Scientist: How does a small protein grip a site made largely of loops, where acidic and basic side chains mingle with exposed hydrophobic ones? The target is a DUF4397 domain-containing protein from Halobacteria: MIRNTSTSRRTVLSSIVTGAAVAVSGCMSGSSETNQSEADETKDEDNGIFDAVFVEEMDLVLELTEESSIDHVNVIAPDGELFAERTIPTGVRRETIQIGTSYTPGDYEIIAVEDEEEQATQSLTIEPDVDITDLRLARNHPEEMVEGASDIDIRTETIIRLENDGTGPDEIVGLSFSGDIPRPTPSNFSESGIYDTESDLNRHTDSVVLLPDDEILIYSQLMPFSASGDNVSCSPNTVEGEFEVNLESAVREDPTSASYMISYTGKDLNECEIEVESKT

The starting design is a 67-residue minibinder: GSTDEIELDSLDALEAFKLDLQDNGIYLKAEIRYEEEEDDDGKIKYRVYFKTEDGVDIEPILKKFRQ

The predicted pose of the binder on its target:
Amino acid sequence: MIRNTSTSRRTVLSSIVTGAAVAVSGCMSGSSETNQSEADETKDEDNGIFDAVFVEEMDLVLELTEESSIDHVNVIAPDGELFAERTIPTGVRRETIQIGTSYTPGDYEIIAVEDEEEQATQSLTIEPDVDITDLRLARNHPEEMVEGASDIDIRTETIIRLENDGTGPDEIVGLSFSGDIPRPTPSNFSESGIYDTESDLNRHTDSVVLLPDDEILIYSQLMPFSASGDNVSCSPNTVEGEFEVNLESAVREDPTSASYMISYTGKDLNECEIEVESKT
Amino acid sequence: GSTDEIELDSLDALEAFKLDLQDNGIYLKAEIRYEEEEDDDGKIKYRVYFKTEDGVDIEPILKKFRQ
């Protein structure tokens, strides 16, 4: 039987300029004057050229004032290299530059140019900030599993909620488990270990994109809580342990991780009560 | 990738099959379907349909479970 679950993500796009606009503090225009005084030598000055600079989903958005006569924009990555450049046609007040999930997190510099002369520079920090905000064993929350989940999926898998409070999109390419659980992620495992409801019901995805200010559920494709695991024991006299969940990003160098206390009570792993709580 | 199927005699066998794939780093590239079928003796069987990437030799695992 084919099970097909149609699911749409909640995309409250609160790439709302608010954070970005603050980050672009460059809406401090003005004293353009511009000038020849040291005005244009500082990297955060906005001479009334940018109304807003922010990230929306996976795009860098530039909004120019009505007074702007800019004909070109250069975007400089945190490493000092050119990330993008755009010619701005006369009368255009909104320009978008795709950043995707292949960008380097950090401080970006947006340089507005007119007639080959720099007119303004705006700084913007673009980086993801992903946390694991909830972890549930599917066996303890069978009603929360994906529609069409099998009894095996429920017995062995986890449900993980992620939230991105950063200013840039993230792409999660790996999910792994270590510590006092029946089946830690094998060291030779080379796939993502993730599925979600957005990628369809084929029980795998290479990655998950997590937009700024968004949250999603992901599921473990591996079976960390399989009763045939041999890394832990269940006992009538509760056995306690700890485990860690790690997320690998294609964007960030540092993984996201969370640690949990866990207890095993029962005759054996097949009839085991397993309880998890965050270590905070 | 190649398409294949396997019939398994229990949920435990299905779990063991999936674990063996995972332990060998084999990632299925298509939807895994689990169908419960009753044979002539009233026993429940599980039929799994799957697709693997090119160049992955899954036959040793299949032989282990196709008995």
């Amino acid at each position: 039987m084919i099970r097909n679950t149609s699911t749409s993500r909640r995309t409250v796009l609160s790439s709302i300029v608010t954070g970005a606009a603050v980050a672009v503090s460059g809406c401090m225009s003005g004293s353009s004057e511009t000038n020849q005084s040291e005005a244009d030598e500082t990297k955060d000055e906005d001479n009334g050229i940018f109304d807003a600079v922010f990230v929306e989903e996976m795009d860098l958005v530039l909004e120019l004032t009505e007074e702007s006569s800019i004909d070109h924009v250069n975007v400089i990555a945190p490493d000092g290299e050119l990330f993008a450049e755009r010619t701005i046609p006369t009368g255009v007040r909104r320009e978008t530059i795709q950043i995707g999930t292949s960008y380097t997190p950090g401080d970006y510099e947006i340089i507005a140019v007119e007639d080959e002369e720099e007119q303004a520079t705006q700084s913007l920090t673009i980086e993801p900030d992903v946390d694991i905000t909830d972890l549930r064993l599917a066996r303890n929350h069978p009603e929360e599993m994906v529609e069409g989940a099998s009894d095996i999926d429920i017995r062995t898998e986890t449900i993980i909620r992620l939230e991105n409070d950063g200013t840039g999109p993230d792409e999660i390419v790996g999910l792994s488990f270590s510590g006092d659980i029946p089946r830690p992620t094998p060291s030779n495992f080379s796939e993502s270990g993730i599925y979600d409801t957005e990628s369809d019901l084929n029980r795998h995805t290479d990655s998950v994109v997590l937009l700024p200010d968004d949250e999603i559920l992901i599921y473990s494709q591996l079976m960390p809580f399989s009763a045939s695991g041999d890394n832990v024991s269940c006992s009538p006299n509760t056995v306690e342990g700890e485990f860690e969940v790690n997320l690998e990003s294609a964007v960030r160098e540092d993984p996201t991780s969370a640690s949990y206390m866990i207890s095993y009570t029962g005759k054996d792993l097949n009839e085991c009560e397993i309880e998890v709580e965050s270590k905070t | 990738g190649s398409t294949d199927e396997i019939e398994l005699d229990s949920l435990d066998a299905l779990e063991a099959f999936k674990l063996d794939l995972q332990d060998n780093g084999i990632y299925l590239k298509a939807e895994i379907r689990y169908e419960e079928e009753e044979d002539d003796d009233g026993k429940i069987k599980y039929r799994v349909y799957f697709k693997t990437e090119d160049g992955v030799d899954i036959e040793p695992i299949l032989k282990k479970f196709r008995q």

Colleague: It has to match charges and satisfy polar groups while covering the greasy patches. All structures and binding effects here are computed estimates, untested by experiment.

Scientist: Binder Leu11 rests against target Asp151 and Ile152, while binder Gln22 touches target Leu222 and hydrogen-bonds to the Gln221 backbone. How does Leu11Ile+Gln22Glu affect affinity?

Colleague: Predicted affinity decreases, so the starting design stays. No reliable bound arrangement emerges, and neither mutation can be blamed alone.

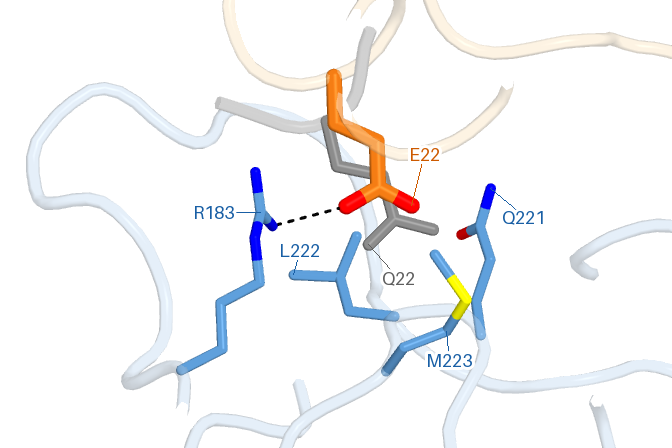
Gln22Glu, with the old side chain gray, the new one orange, and target Arg183, Gln221, Leu222 and Met223 blue. Throughout, dashed lines are the polar contacts of just the one model drawn; some don't hold up in repeat predictions, and the text doesn't count them.

Scientist: Binder Asp23 forms a salt bridge with target Arg183. Would Asp23Trp hurt the grip?

Colleague: Yes, it is expected to weaken binding. The mutant's placement is uncertain, but a bulky indole may fit poorly beside that arginine.

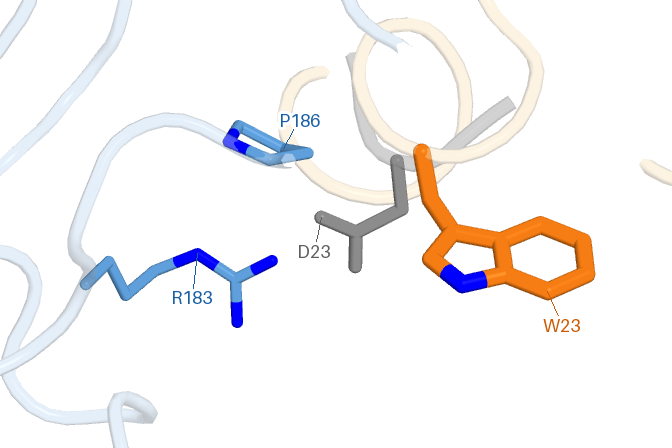
Asp23Trp laid onto the earlier pose, near target Arg183 and Pro186.

Scientist: Binder Leu19 lies against target Arg183 and Met223, and binder Asp23 pairs with the same arginine. Is Leu19Ile+Asp23Asn tolerated?

Colleague: Yes, and predicted affinity improves greatly, making this the best design so far. The binder shifts: Ile19 keeps target Met223, and Asn23 only grazes target Arg183. Binder Lys18 trades its salt bridge with target Asp153 for hydrogen bonds to Thr156 and the Gln221 backbone. That reseating may explain the gain, though the mutations' shares are unknown.

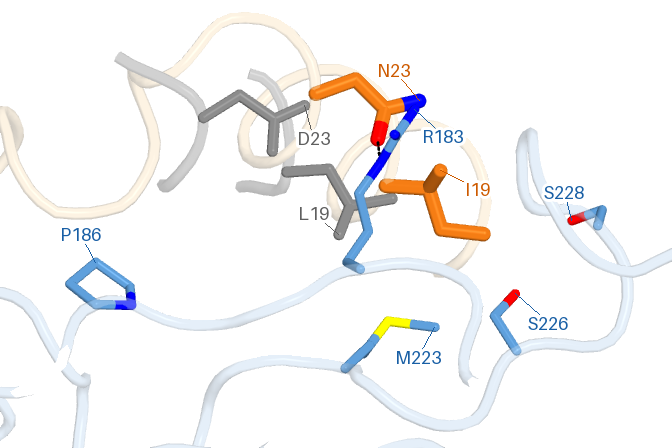
Leu19Ile+Asp23Asn with target Arg183, Pro186 and Met223.

Scientist: In that design, loop residue Lys29 has no lasting target contact. Does the binder attach better after Lys29Arg?

Colleague: No, it is predicted to attach far less well. The arginine merely brushes target Leu201 and Asn202, while the binder moves and its Lys18 loses both new hydrogen bonds, a plausible cause.

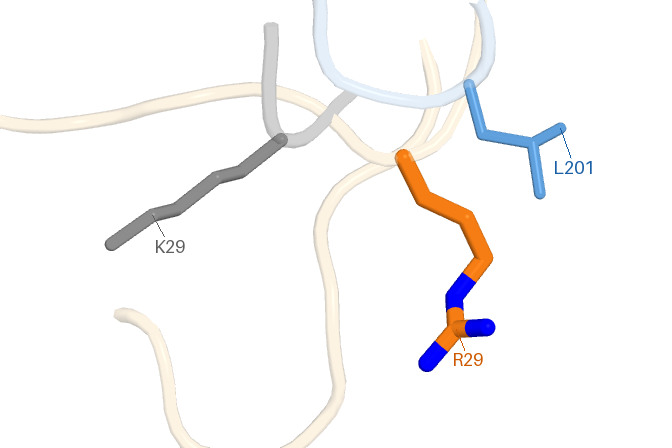
Lys29Arg near target Leu201, with the old binder laid onto the new pose.

Scientist: Binder Ile19 contacts target Met223, and binder Asn23 skims target Arg183. What happens with Ile19Phe+Asn23Gly?

Colleague: Modelled binding stays about level, so the pair is not kept. Phe19 still meets target Met223, and its backbone hydrogen-bonds to target Arg183. The mutations could be individually neutral or could offset each other.

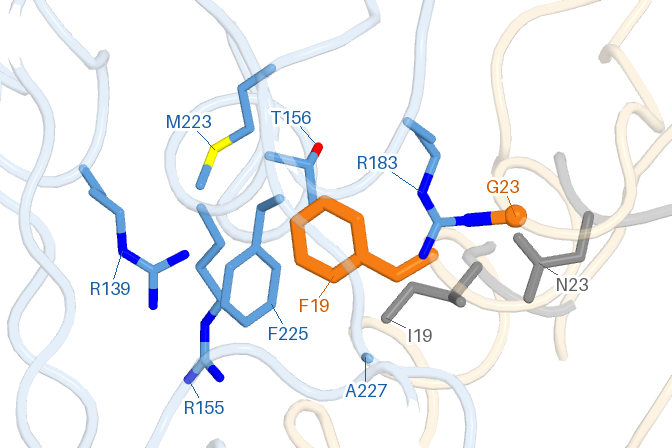
Ile19Phe+Asn23Gly with target Arg183, Met223 and Phe225.

Scientist: Binder Glu15 forms a salt bridge with target Arg155, and binder Gln22 hydrogen-bonds to the target's Met223 backbone. How would you classify Glu15Arg+Gln22Tyr?

Colleague: Strongly affinity-reducing in the prediction, with no dependable pose. Arginine would probably repel target Arg155, and tyrosine removes the bonding amide, so either could contribute.

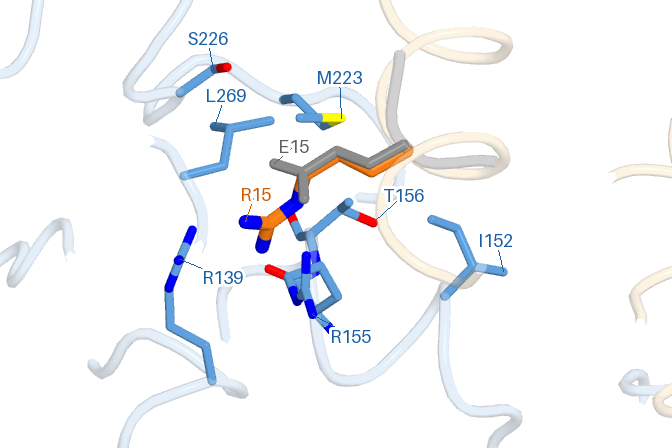
Glu15Arg laid onto the earlier pose, near target Arg139, Arg155 and Thr156.

Scientist: Binder Lys18 bonds to target Thr156 and the Gln221 backbone, and lies along Met223. What is the effect of Lys18Ala?

Colleague: Computed affinity decreases. Alanine still touches target Met223 in a shifted pose but cannot make those hydrogen bonds, suggesting that lysine's reach and amino group matter.

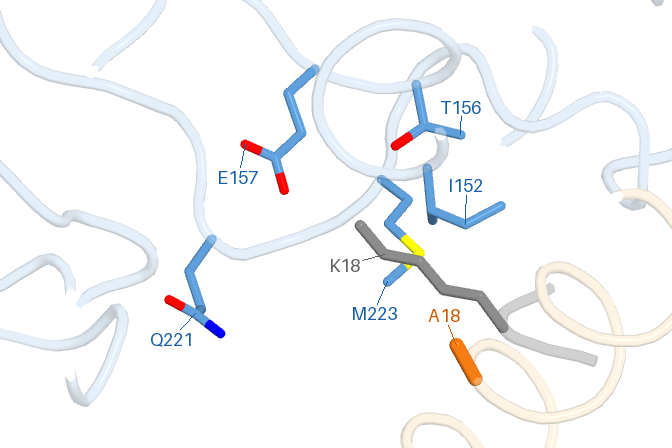
Lys18Ala with target Thr156, Gln221 and Met223.

Scientist: Binder Leu28 nestles against target Ser192, Gly193, His204, Gln221 and Leu222, while Glu37, on a binder strand, has no regular partner. Would Leu28Met+Glu37Lys hurt the grip?

Colleague: Yes, predicted binding weakens. Met28 contacts target Glu191 and His204, and Lys37 scarcely reaches target Met1. Losing the packing against target Gln221 and Leu222 may be responsible, but that mutation is not isolated.

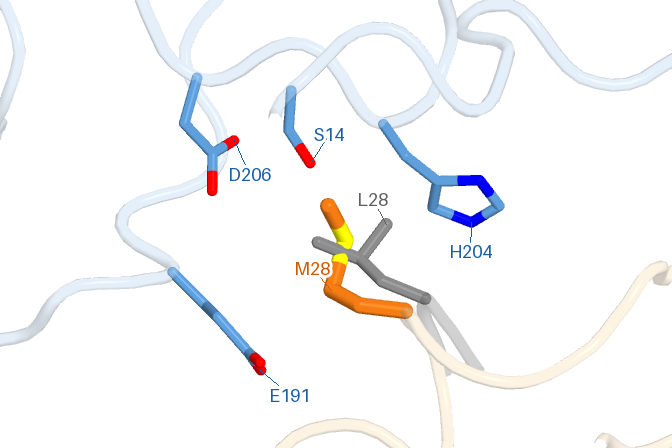
Leu28Met near target Glu191 and His204, with the old binder laid onto the new pose.

Scientist: Binder Gln22 sits against target Leu222 and bonds to the Met223 backbone, while binder Glu37 remains unengaged. Is Gln22Leu+Glu37His tolerated?

Colleague: No, modelled affinity falls. Leu22 finds target Phe189, Gln221 and Leu222, and His37 finds nothing lasting. The binder shifts, and its Leu11 and Ile19 lose packing. Hydrophobic contact may be a poor substitute for glutamine's hydrogen bond.

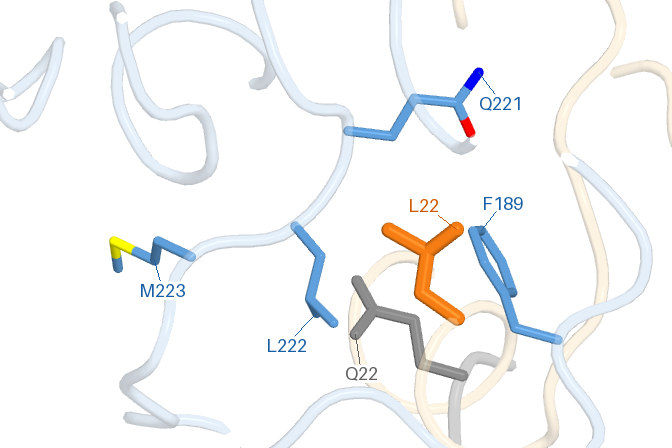
Gln22Leu with target Phe189, Gln221, Leu222 and Met223.

Scientist: Binder Ile19 leans on target Met223. Does the binder attach better after Ile19Gly?

Colleague: Yes, it is predicted to attach better, and this becomes the best design so far. Glycine hardly touches target Met223 and usually destabilizes helices, so the contacts don't explain the gain. Perhaps removing the side chain lets the helix settle differently, since the pose does shift.

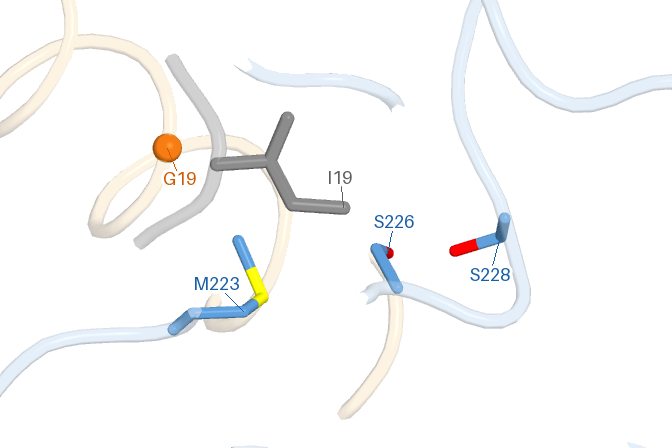
Ile19Gly with target Met223, Ser226 and Ser228.

Scientist: Binder Leu11 and Leu14 both cover target Ile152, and the former also meets target Asp151 and Arg155. What happens with Leu11Tyr+Leu14Tyr?

Colleague: Predicted binding deteriorates sharply, and the binder cannot be placed with confidence. Two large, polar-tipped rings may be too much for this small hydrophobic patch.

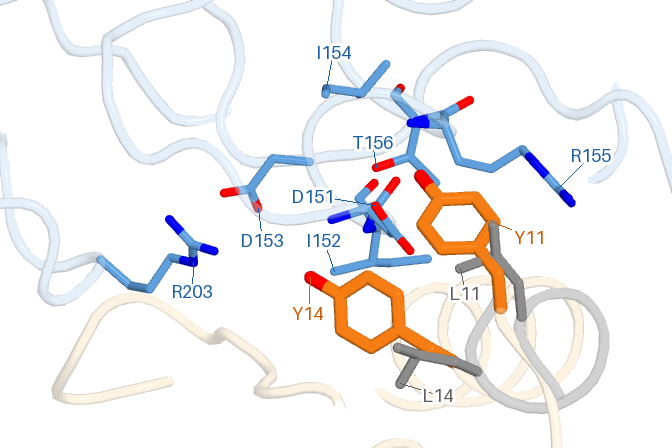
Leu11Tyr+Leu14Tyr laid onto the earlier pose, near target Asp151, Ile152 and Arg155.

Scientist: With Gly19 in place, binder Lys29 still lacks a stable partner. How does Lys29Arg classify here?

Colleague: As strongly affinity-reducing, by prediction. Arg29 gains a salt bridge with target Glu191, but the binder moves and its Lys18 again loses target Thr156. A new ion pair apparently cannot repay the disruption elsewhere.

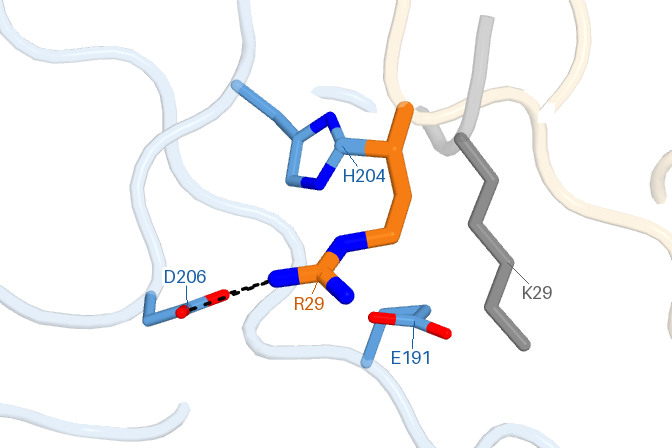
Lys29Arg near target Glu191, His204 and Asp206, with the old binder laid onto the new pose.

Scientist: Glu31, in the same binder loop, makes no persistent contact either. What does Glu31Arg do to affinity?

Colleague: There is no discernible predicted effect, probably because the arginine also stays unengaged. The best design so far keeps glutamate.

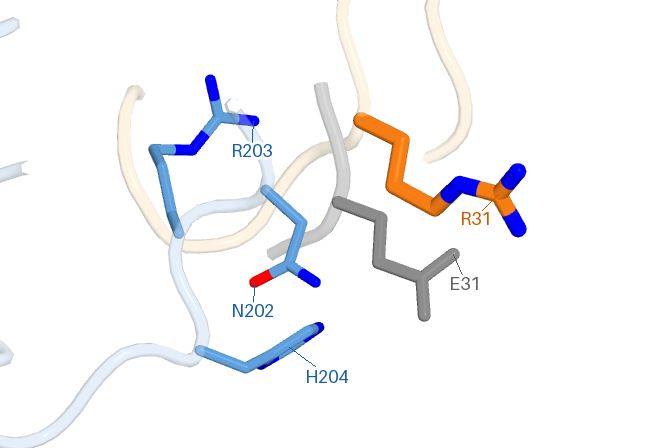
Glu31Arg with target Asn202, Arg203 and His204.

Scientist: Binder Glu15 now pairs with target Arg139 and Arg155 and hydrogen-bonds to Ser226, Ser228 and the Ala227 backbone. Binder Leu28 contacts target Glu191, Gly193, Gln221 and Leu222. Would Glu15Arg+Leu28Glu hurt the grip?

Colleague: Yes, expected binding is far weaker, with no trustworthy pose. Each mutation would put a charge beside a like charge on the target, so repulsion is plausible at both places.

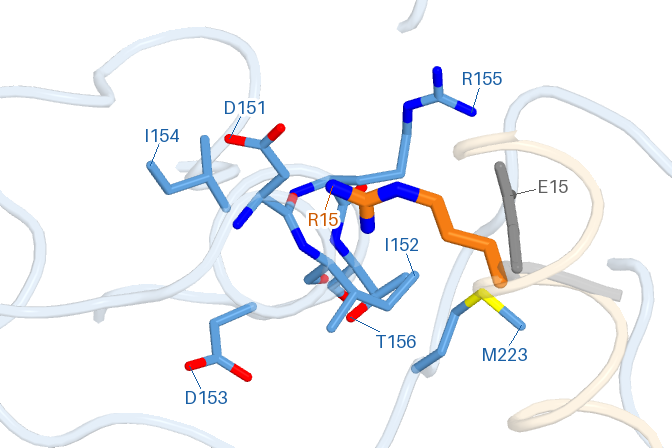
Glu15Arg laid onto the earlier pose, near target Ile152, Arg155 and Met223.

Scientist: Binder loop residues Ala30 and Glu53 have no consistent hold on the target. Is Ala30Gly+Glu53Pro tolerated?

Colleague: No, computed affinity drops. Gly30 grazes target Asn202 and Arg203, and Pro53 remains unengaged. Binder Gly19 and Asn23 gain hydrogen bonds to target Arg183, while binder Leu28 loses target Leu222. These mixed changes give no clear explanation, although altered loop flexibility could matter.

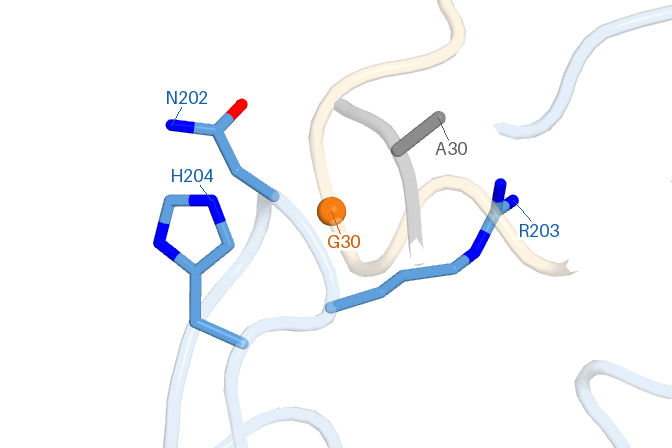
Ala30Gly near target Asn202, Arg203 and His204, with the old binder laid onto the new pose.

Scientist: Neither Ala30 nor Glu31 of the binder steadily meets the target. What happens with Ala30Ser+Glu31Arg?

Colleague: Predicted binding improves greatly, and both are kept. The pose shifts, with Ser30 lightly touching target Tyr195 and the stretch from Asn202 to His204. Arg31 forms a salt bridge with target Glu157, lies against Asp153, Tyr195 and Asn202, and hydrogen-bonds to the Leu201 and Asn202 backbones. Since Glu31Arg alone is neutral, serine may help the loop present the arginine, though no mutant shows serine alone.

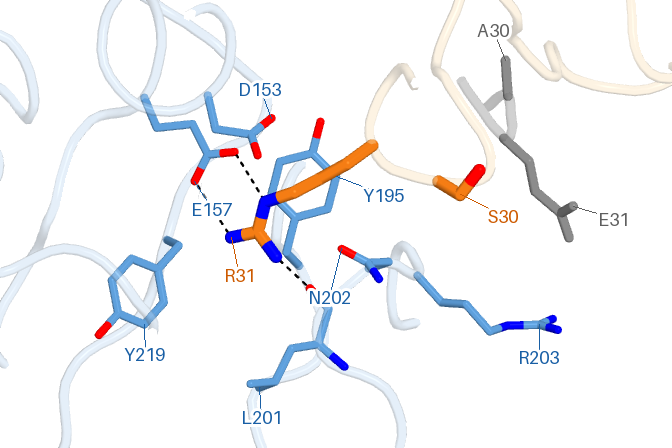
Ala30Ser+Glu31Arg near target Glu157, Tyr195, Leu201 and Asn202, with the old binder laid onto the new pose.

Scientist: Which design comes out best overall?

Colleague: The one carrying Leu19Gly+Asp23Asn+Ala30Ser+Glu31Arg, which has a confidently modelled interface and is predicted to bind far better than the start: GSTDEIELDSLDALEAFKGDLQNNGIYLKSRIRYEEEEDDDGKIKYRVYFKTEDGVDIEPILKKFRQ

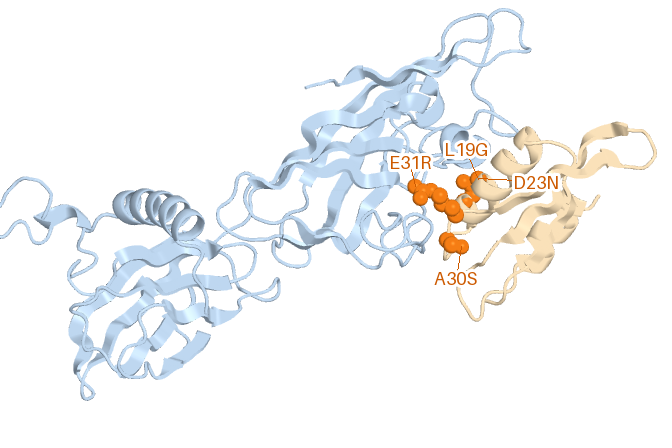
The final complex, with the target pale blue, the binder pale orange, and side chains that differ from the start as orange spheres.

Scientist: So what does this target want from a binder?

Colleague: The predictions favor a helix with an acid at position 15 for target Arg139 and Arg155, and a long hydrogen-bond donor, lysine, at 18 for target Thr156. They favor leucines at 11 and 14 around target Asp151 and Ile152, and glutamine at 22 to bond with the target backbone. Glycine at 19 and asparagine at 23 suit target Arg183. In the binder loop, they favor leucine at 28 against target Gln221, and serine at 30 together with arginine at 31, which reaches target Glu157. Binder Asp12, Asn24, Tyr27 and Tyr34 also make contacts but are never varied.

They disfavor alanine at 18, tryptophan at 23 and arginine at 29. Judging from paired mutations only, they also argue against a positive charge at 15, tyrosines at 11 and 14, and replacing the binder's Gln22 or Leu28.